# A minibinder for a putative bacterial acyltransferase

How does a small protein hold a surface that mixes greasy side chains, charges and backbone groups seeking hydrogen bonds? It must cover the nonpolar parts while replacing the water it strips from the polar ones. That is the problem posed by this site on a putative acyltransferase from bacteria.

Target sequence: MQRSTPPNWQLRTFEQLDVASLYRLIQARVAVFVVEQTCPYQELDGRDDQSIHIWAEDENLKVLAYARLLPPGLSYAEPSIGRVLTSAAGRGCGLGRELMQRALAECESRYPGQGVRISAQQYLEDFYRGLGFRTVRGPYLEDDIPHLEMLRPAAE

Starting binder: QKTEEEKRQEARDFFNRKVKEIKAEAEAQGHKLDSLSYADKAAIVAAWKKAGGKLDDPFYDLFPYYTR

Backbone model:
């Protein structure tokens, strides 16, 4: 499926989010990680207020892709990227890789020289390897879903 | 050699076929499947790899999420 109109990319700290945008981002996360994945857990983990939020939206403000950038020291010593998703409307058109490329670029700009560490669902290992991540630990279960800890080394 | 659109169409067709099979199995057991489980997604990835499919963006773009 090809998009006829390029999406609008947004980048906001928590303080820069308005209430309506925050609501739409959380709605998209719950729809994917809790409802679609059929995985009940506390999705609002107390880290959003220290995170950078990056997402793509269509002309009606529907969220197509989203990620949360966590600063060094919050989840790992390195900066991290989590809550990576594409919504149903955002699938099949390359937004997943574009999202990650934009998120990685933002991490390097804000936290130069530190690399990026993630906890990725195991079935996506080769997707993340294509972005320069390597598996450093795992598999392990998070909410009964197999995960790998992966590290993308800092550019020198 | 295949164009990028041809690669995407092959991946979509394969993915949709597997989703249809999974839904049919669930319905035969009296369930209405609203979404794919982790095991379903992992099985689709494994089947695609076994069929000689490339584990690259045309295929991975079809999945709902990447990292929690």
């Amino acid at each position: 499926m090809q998009r006829s109109t390029p999406p609008n990319w947004q980048l906001r700290t928590f303080e820069q989010l308005d209430v309506a945008s925050l609501y739409r981002l959380i709605q998209a996360r719950v729809a994917v990680f809790v409802v679609e994945q059929t995985c009940p857990y506390q999705e609002l983990d107390g880290r959003d207020d220290q995170s950078i939020h990056i997402w793509a939206e269509d002309e009606n403000l529907k969220v197509l892709a989203y990620a949360r950038l966590l600063p060094p020291g919050l989840s790992y010593a390195e900066p991290s990227i989590g809550r990576v998703l594409t919504s149903a409307a955002g699938r099949g058109c390359g937004l997943g890789r574009e999202l990650m490329q934009r998120a990685l670029a933002e991490c390097e700009s804000r936290y130069p020289g530190q690399g990026v560490r993630i906890s990725a669902q195991q079935y996506l290992e080769d997707f993340y390897r294509g972005l320069g991540f390597r598996t450093v630990r795992g598999p392990y279960l998070e909410d009964d879903i197999p995960h790998l800890e992966m590290l993308r080394p800092a550019a020198e | 050699q295949k164009t990028e659109e041809e690669k995407r169409q092959e991946a979509r067709d394969f993915f949709n076929r597997k989703v249809k099979e999974i839904k049919a199995e669930a319905e035969a057991q009296g369930h209405k499947l609203d979404s794919l489980s982790y095991a379903d997604k992992a099985a689709i990835v494994a089947a695609w790899k076994k069929a000689g499919g490339k584990l690259d963006d045309p295929f991975y773009d079809l999945f709902p999420y990447y990292t929690r």

The 68-residue binder has three helices and a C-terminal tail that runs along a target strand. All structures and binding effects here are computed, and none is measured. Each mutant carries one binder edit and is compared with the reference, the best design so far.

## Helix 3 and the tail

Problem: What does L62A do in helix 3?

Solution: The mutant ranks lower. L62 only grazes target R91 and G92, yet with alanine the complex cannot be placed reliably. Such light contact explains little; leucine may support the binder's own fold.

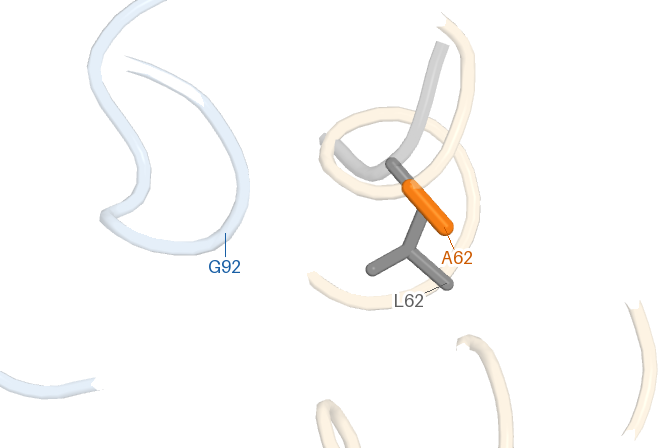
L62A beside target G92, with the old side chain gray, the new one orange and target residues blue. Each close-up shows one of several predicted models, with close polar atoms joined by dashes; some don't hold up in repeat predictions, and the text doesn't count them.

Problem: Can lysine stand in at the tail's tip, as R68K?

Solution: Predicted affinity holds level. Like arginine, lysine lies against target F33 and Y41, hydrogen-bonds through its backbone to R83 and forms a salt bridge with D143. The guanidinium group seems dispensable.

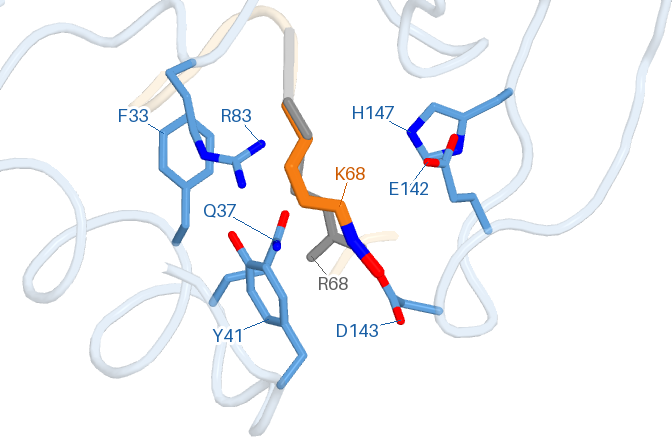
R68K among target F33, Y41, R83 and D143.

Problem: And if the side chain turns aromatic, with R68W?

Solution: Again the rank is about the same. Tryptophan loses the salt bridge but keeps the backbone bonds to target R83 and covers Y41, D143, I145 and H147. Its broad ring may compensate for the missing charge.

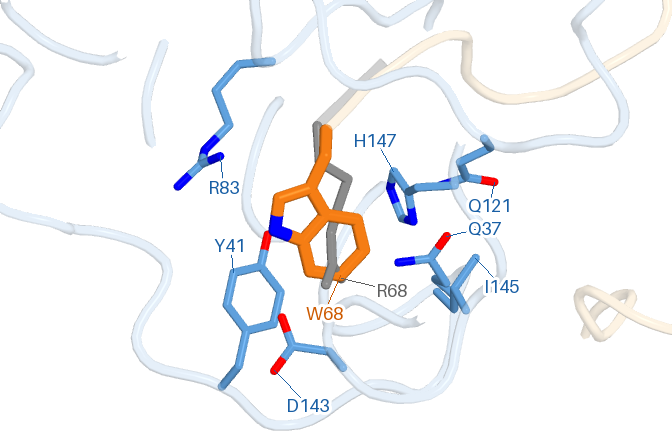
R68W among target Y41, D143, I145 and H147.

Problem: What happens when Y66F removes a hydroxyl from the tail?

Solution: Predicted affinity hardly moves. Phenylalanine keeps the backbone pairing with target V84 and the packing against V84, G96, L124 and F127, though contact with Y128 goes. This largely nonpolar patch appears content with a plain ring.

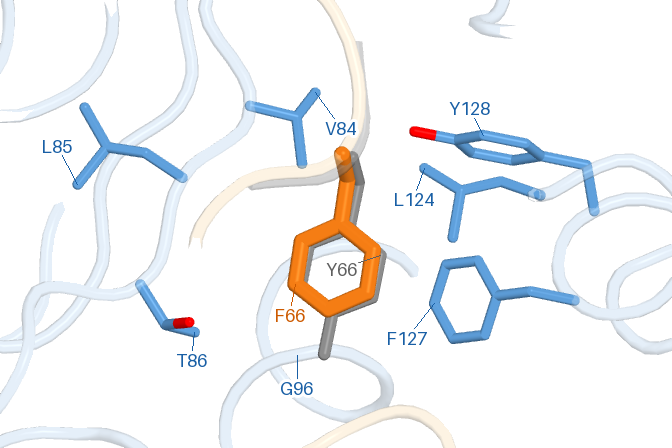
Y66F beside target V84, L124, F127 and Y128.

## The loop before helix 3 and the tail's tip

Problem: How does the loop respond to D56G?

Solution: Predicted affinity rises, and this mutant becomes the reference. Aspartate had no lasting target contact, whereas glycine brushes target R97, D126 and G130. Removing a negative charge near D126 may help, as may glycine's freedom to turn tightly.

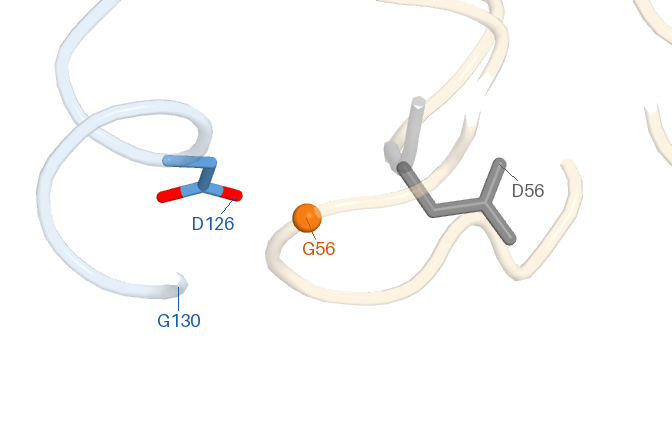
D56G near target D126 and G130.

Problem: What does an aliphatic tip, R68L, bring?

Solution: The mutant ranks level with the reference. Leucine gives up the salt bridge to target D143 but also avoids arginine's proximity to positive R83. It contacts E142 and H147 in place of F33 and Y41, and its backbone bonds to S119 as well as R83. These changes may cancel.

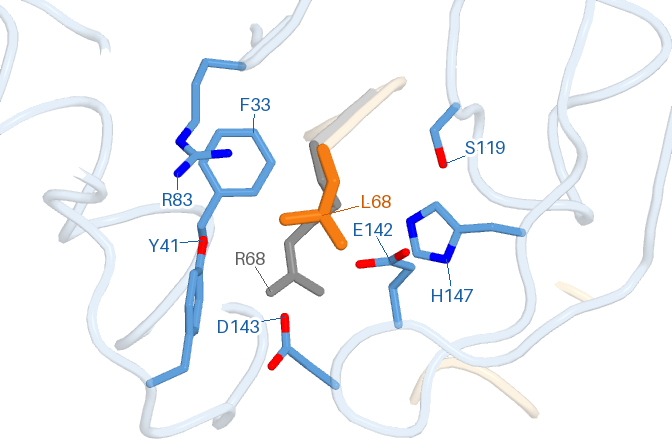
R68L among target R83, S119, E142 and H147.

## Helices 1 and 2 and the adjoining loop

Problem: What follows from reversing a charge in helix 1 with R8E?

Solution: Predicted affinity falls. Arginine lightly touched target G92, C93 and G94; glutamate finds no steady partner, and binder P64 loses its backbone bond to target T86. A long, positive side chain may suit this loop's backbone carbonyls better.

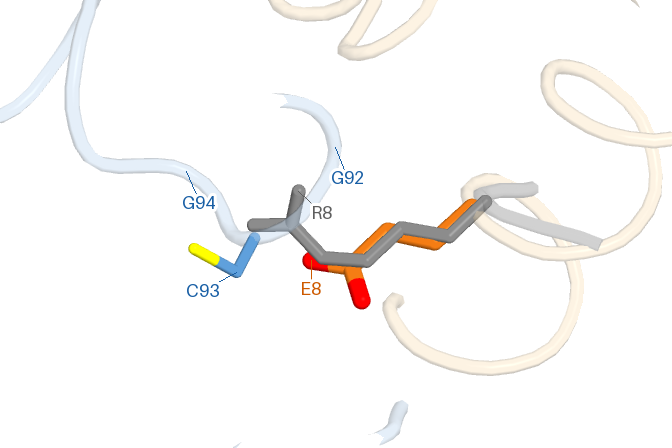
R8E near target G92, C93 and G94.

Problem: How does helix 2 take K49L?

Solution: The mutant ranks far lower. Lysine rested against target D126 in a salt bridge, which leucine cannot make, and no dependable binding pose remains. The charge pair probably helps position the helix.

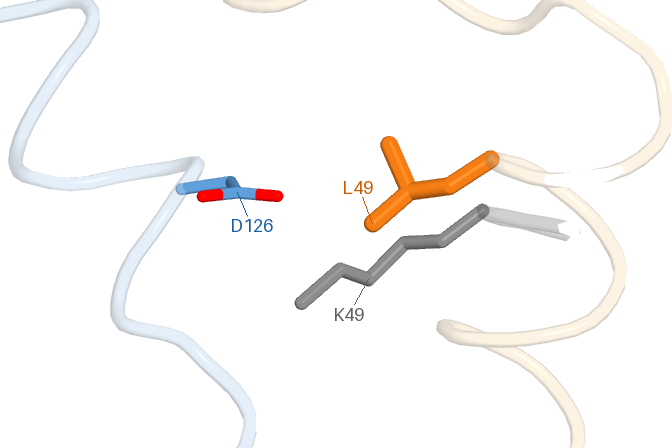
K49L beside target D126.

Problem: What does proline do in the loop, as L55P?

Solution: This mutant ranks higher and becomes the reference, keeping G56. Proline touches target D126 and R129 just as leucine did, so contacts do not explain the gain. Its ring may preorganize the turn.

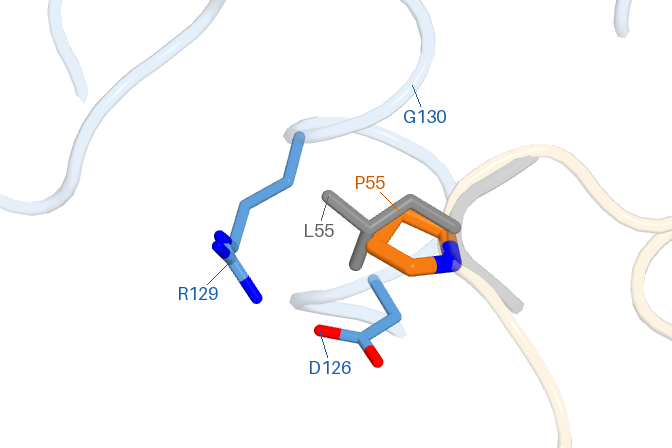
L55P beside target D126, R129 and G130.

## The tail and helix 3

Problem: What happens when T67F places a ring in the tail?

Solution: Predicted affinity falls steeply. Threonine paired its backbone with target R83 and V84, packed against V84 and hydrogen-bonded to Y128. Phenylalanine keeps none of this and only skims F33, S119 and Q121. The ring is probably too bulky for threonine's place.

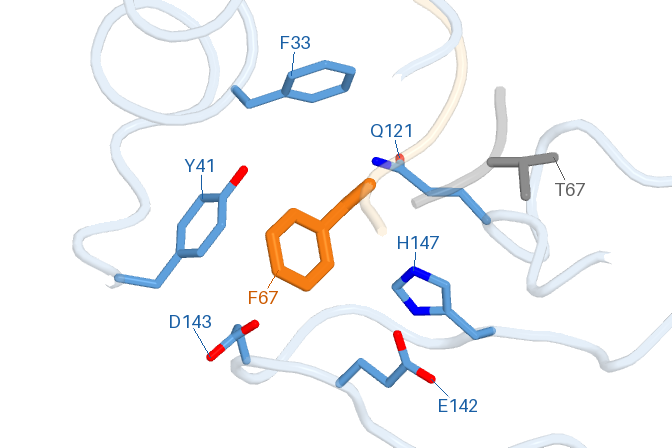
T67F near target F33 and Q121, with the old binder laid onto the new pose.

Problem: How does R68Y fare at the tip?

Solution: The rank is essentially unchanged. Tyrosine replaces the salt bridge to target D143 with a hydrogen bond, keeps a backbone bond to R83 and packs against Y41, E142 and H147. The neutral donor seems an adequate substitute, and the reference retains R68.

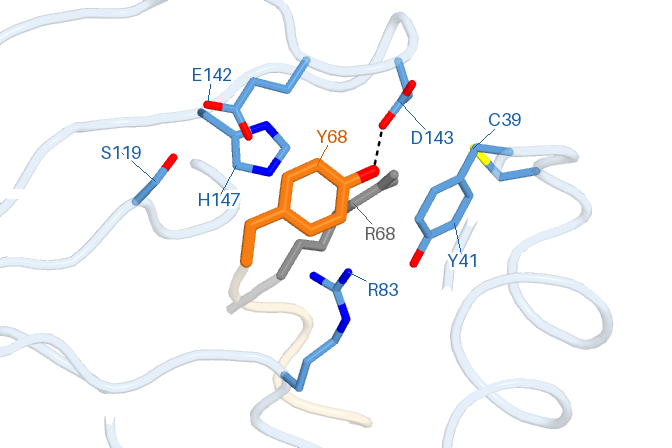
R68Y among target Y41, E142, D143 and H147.

Problem: What does Y60D do to helix 3?

Solution: Predicted affinity drops sharply. Tyrosine covered target D126 and F127. Aspartate still touches F127 and bonds to its backbone, but binder P55 loses target R129 and binder G56 loses its backbone bond to target D126. Swapping a broad ring for a negative charge near D126 probably unsettles this corner.

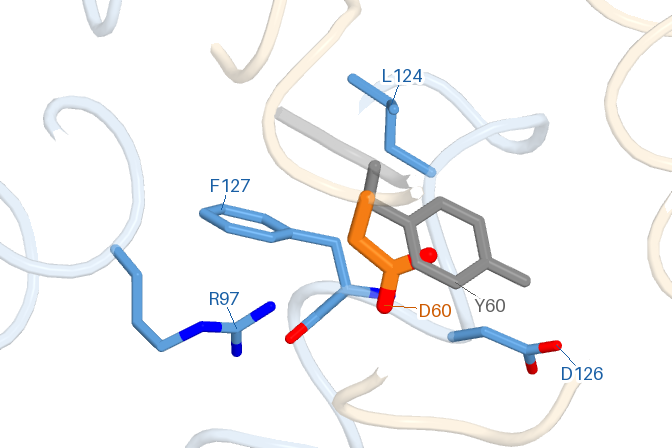
Y60D beside target L124, D126 and F127.

Problem: What about valine in the tail, as Y66V?

Solution: The mutant ranks lower. In this reference, Y66's one steady contact is a backbone bond to target Q121. Valine loses it and packs against F33 and Q121, while binder F63 leaves target L124 and binder T67 loses its hydrogen bond to target Y128. Since phenylalanine was tolerated, an aromatic ring may keep the tail seated.

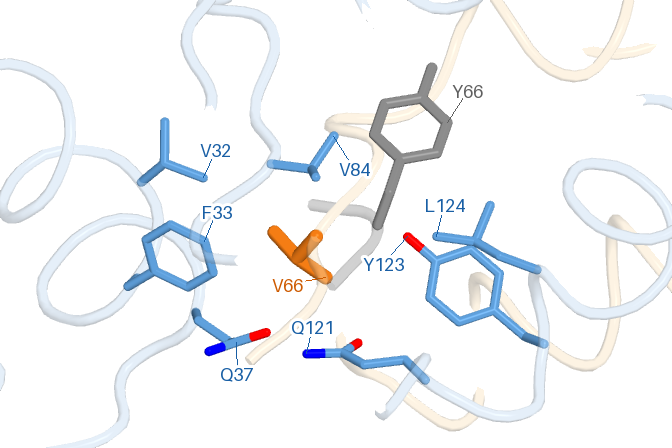
Y66V among target F33, V84, Q121 and L124.

Problem: How does P64Y affect the start of the tail?

Solution: It ranks much lower. Tyrosine preserves proline's contacts with target T86 and R91 and adds packing against V32 and E36. More contact is therefore no guarantee; proline's restraint on the backbone may matter more.

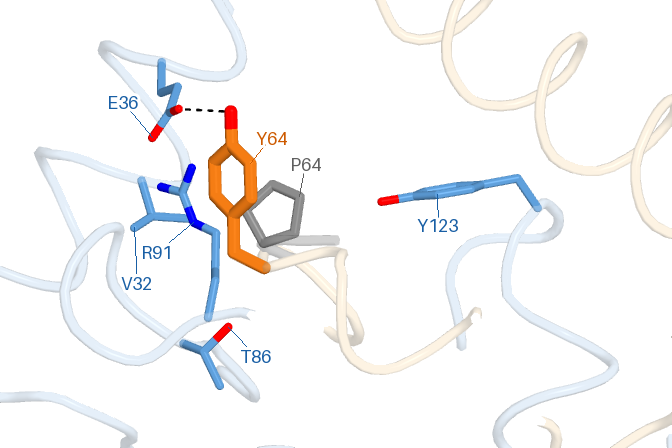
P64Y among target V32, E36, T86 and R91.

## Helices 2 and 1

Problem: What does K41Y do on helix 2?

Solution: Predicted affinity rises, and the edit joins P55 and G56 in the reference. Both side chains pack against target Y123, but a ring plausibly matches that aromatic surface better. Elsewhere, binder Y60 regains target L124, and binder D61 shifts a hydrogen bond from target G94 to R97, so the gain may be partly indirect.

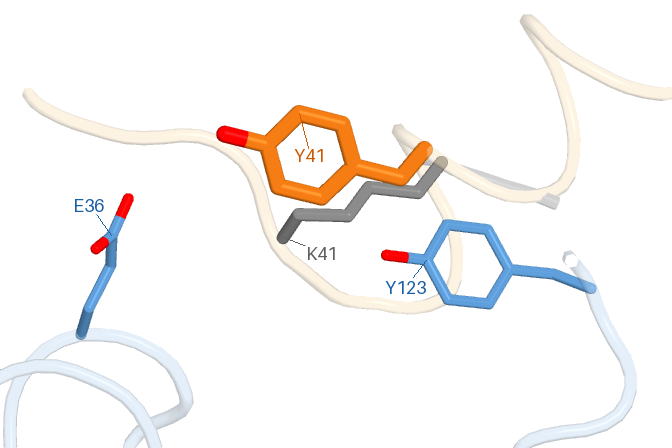
Binder K41Y beside target E36 and Y123.

Problem: What changes with E5A in helix 1?

Solution: Predicted affinity stays about where it was. Glutamate touched target Q2, and alanine makes no lasting contact. This peripheral touch apparently adds little, and the reference keeps E5.

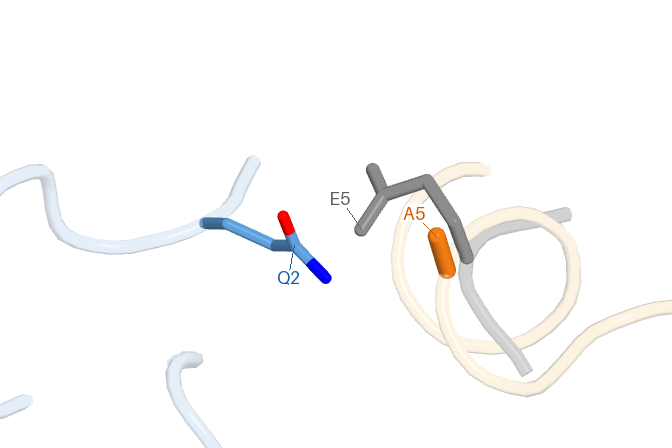
E5A near target Q2.

## Along the tail

Problem: What does a charge do at the tail's start, as P64E?

Solution: The mutant ranks far lower. Proline sat against target E36 and R91 with a backbone bond to T86; glutamate yields no trustworthy pose. Repulsion from E36 is possible, but neutral tyrosine also fared badly, pointing to the loss of proline's rigidity.

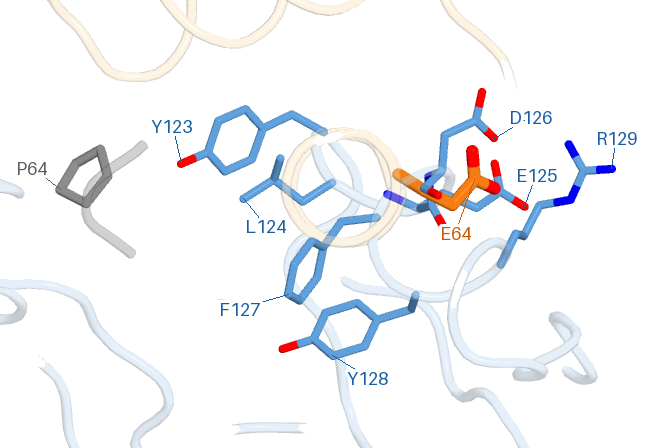
P64E near target Y123 through R129, with the mutant laid onto the earlier design's pose.

Problem: How does the tip respond to R68V?

Solution: Predicted affinity falls a long way. Valine still touches target F33 and Y41, but loses Q121, I145, the D143 salt bridge and one backbone bond to R83. Lysine, tryptophan, leucine and tyrosine were tolerated in earlier references, so charge alone is an unlikely cause. Valine may be too short, or branch too near the backbone.

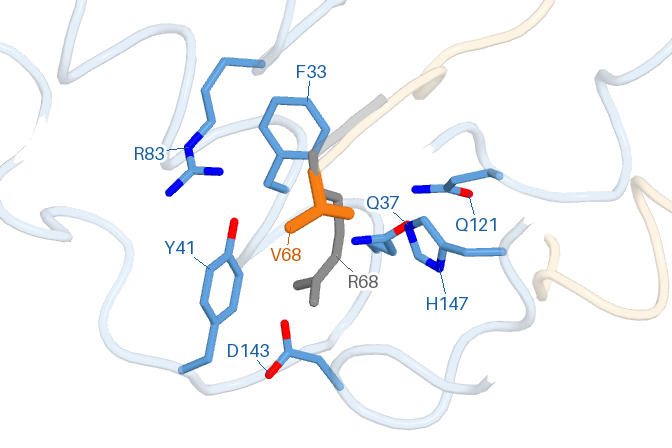
R68V among target F33, Y41, R83 and D143.

Problem: What happens when T67G removes a side chain altogether?

Solution: This mutant ranks far below the reference. Glycine keeps the backbone pairing with target R83 and V84 but loses the packing against G82 and V84 and the side-chain bond to Y128. Binder R68 also loses packing against target Q121, D143 and I145. Taken with the phenylalanine result, this suggests a snug site that threonine fills well.

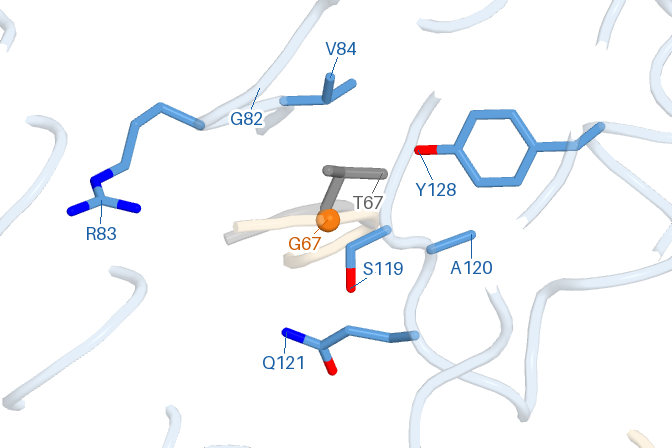
T67G among target G82, R83, V84 and Y128.

## What the target wants

The best design combines D56G, L55P and K41Y, and its predicted affinity is far above that of the start.

Final binder: QKTEEEKRQEARDFFNRKVKEIKAEAEAQGHKLDSLSYADYAAIVAAWKKAGGKPGDPFYDLFPYYTR

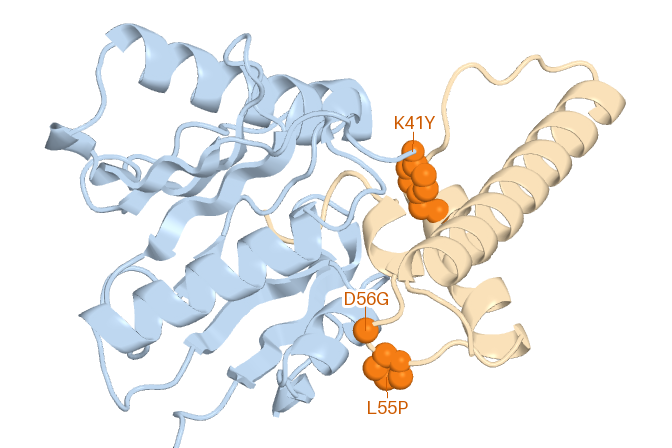
The final complex, with the target pale blue, the binder pale orange and side chains that differ from the start as orange spheres.

The predictions favor a tail whose backbone pairs with target R83, V84 and T86. Along that tail, they prefer proline at binder position 64, an aromatic ring at 66 and threonine at 67, where it can bond to target Y128. Position 68 accepts varied chemistry, apparently provided the side chain reaches further than valine.

Around the tail, they favor binder Y41 against target Y123, binder Y60 over target L124 and F127, and binder K49 and the P55–G56 turn beside target D126. Binder R8 and L62 are worth keeping despite their light contacts, while E5 seems optional.

The predictions argue against acidic residues at binder positions 8, 56, 60 and 64, leucine at 49, and valine at 66 or 68. They also disfavor a large ring at 64 or 67, and leaving 67 without a side chain.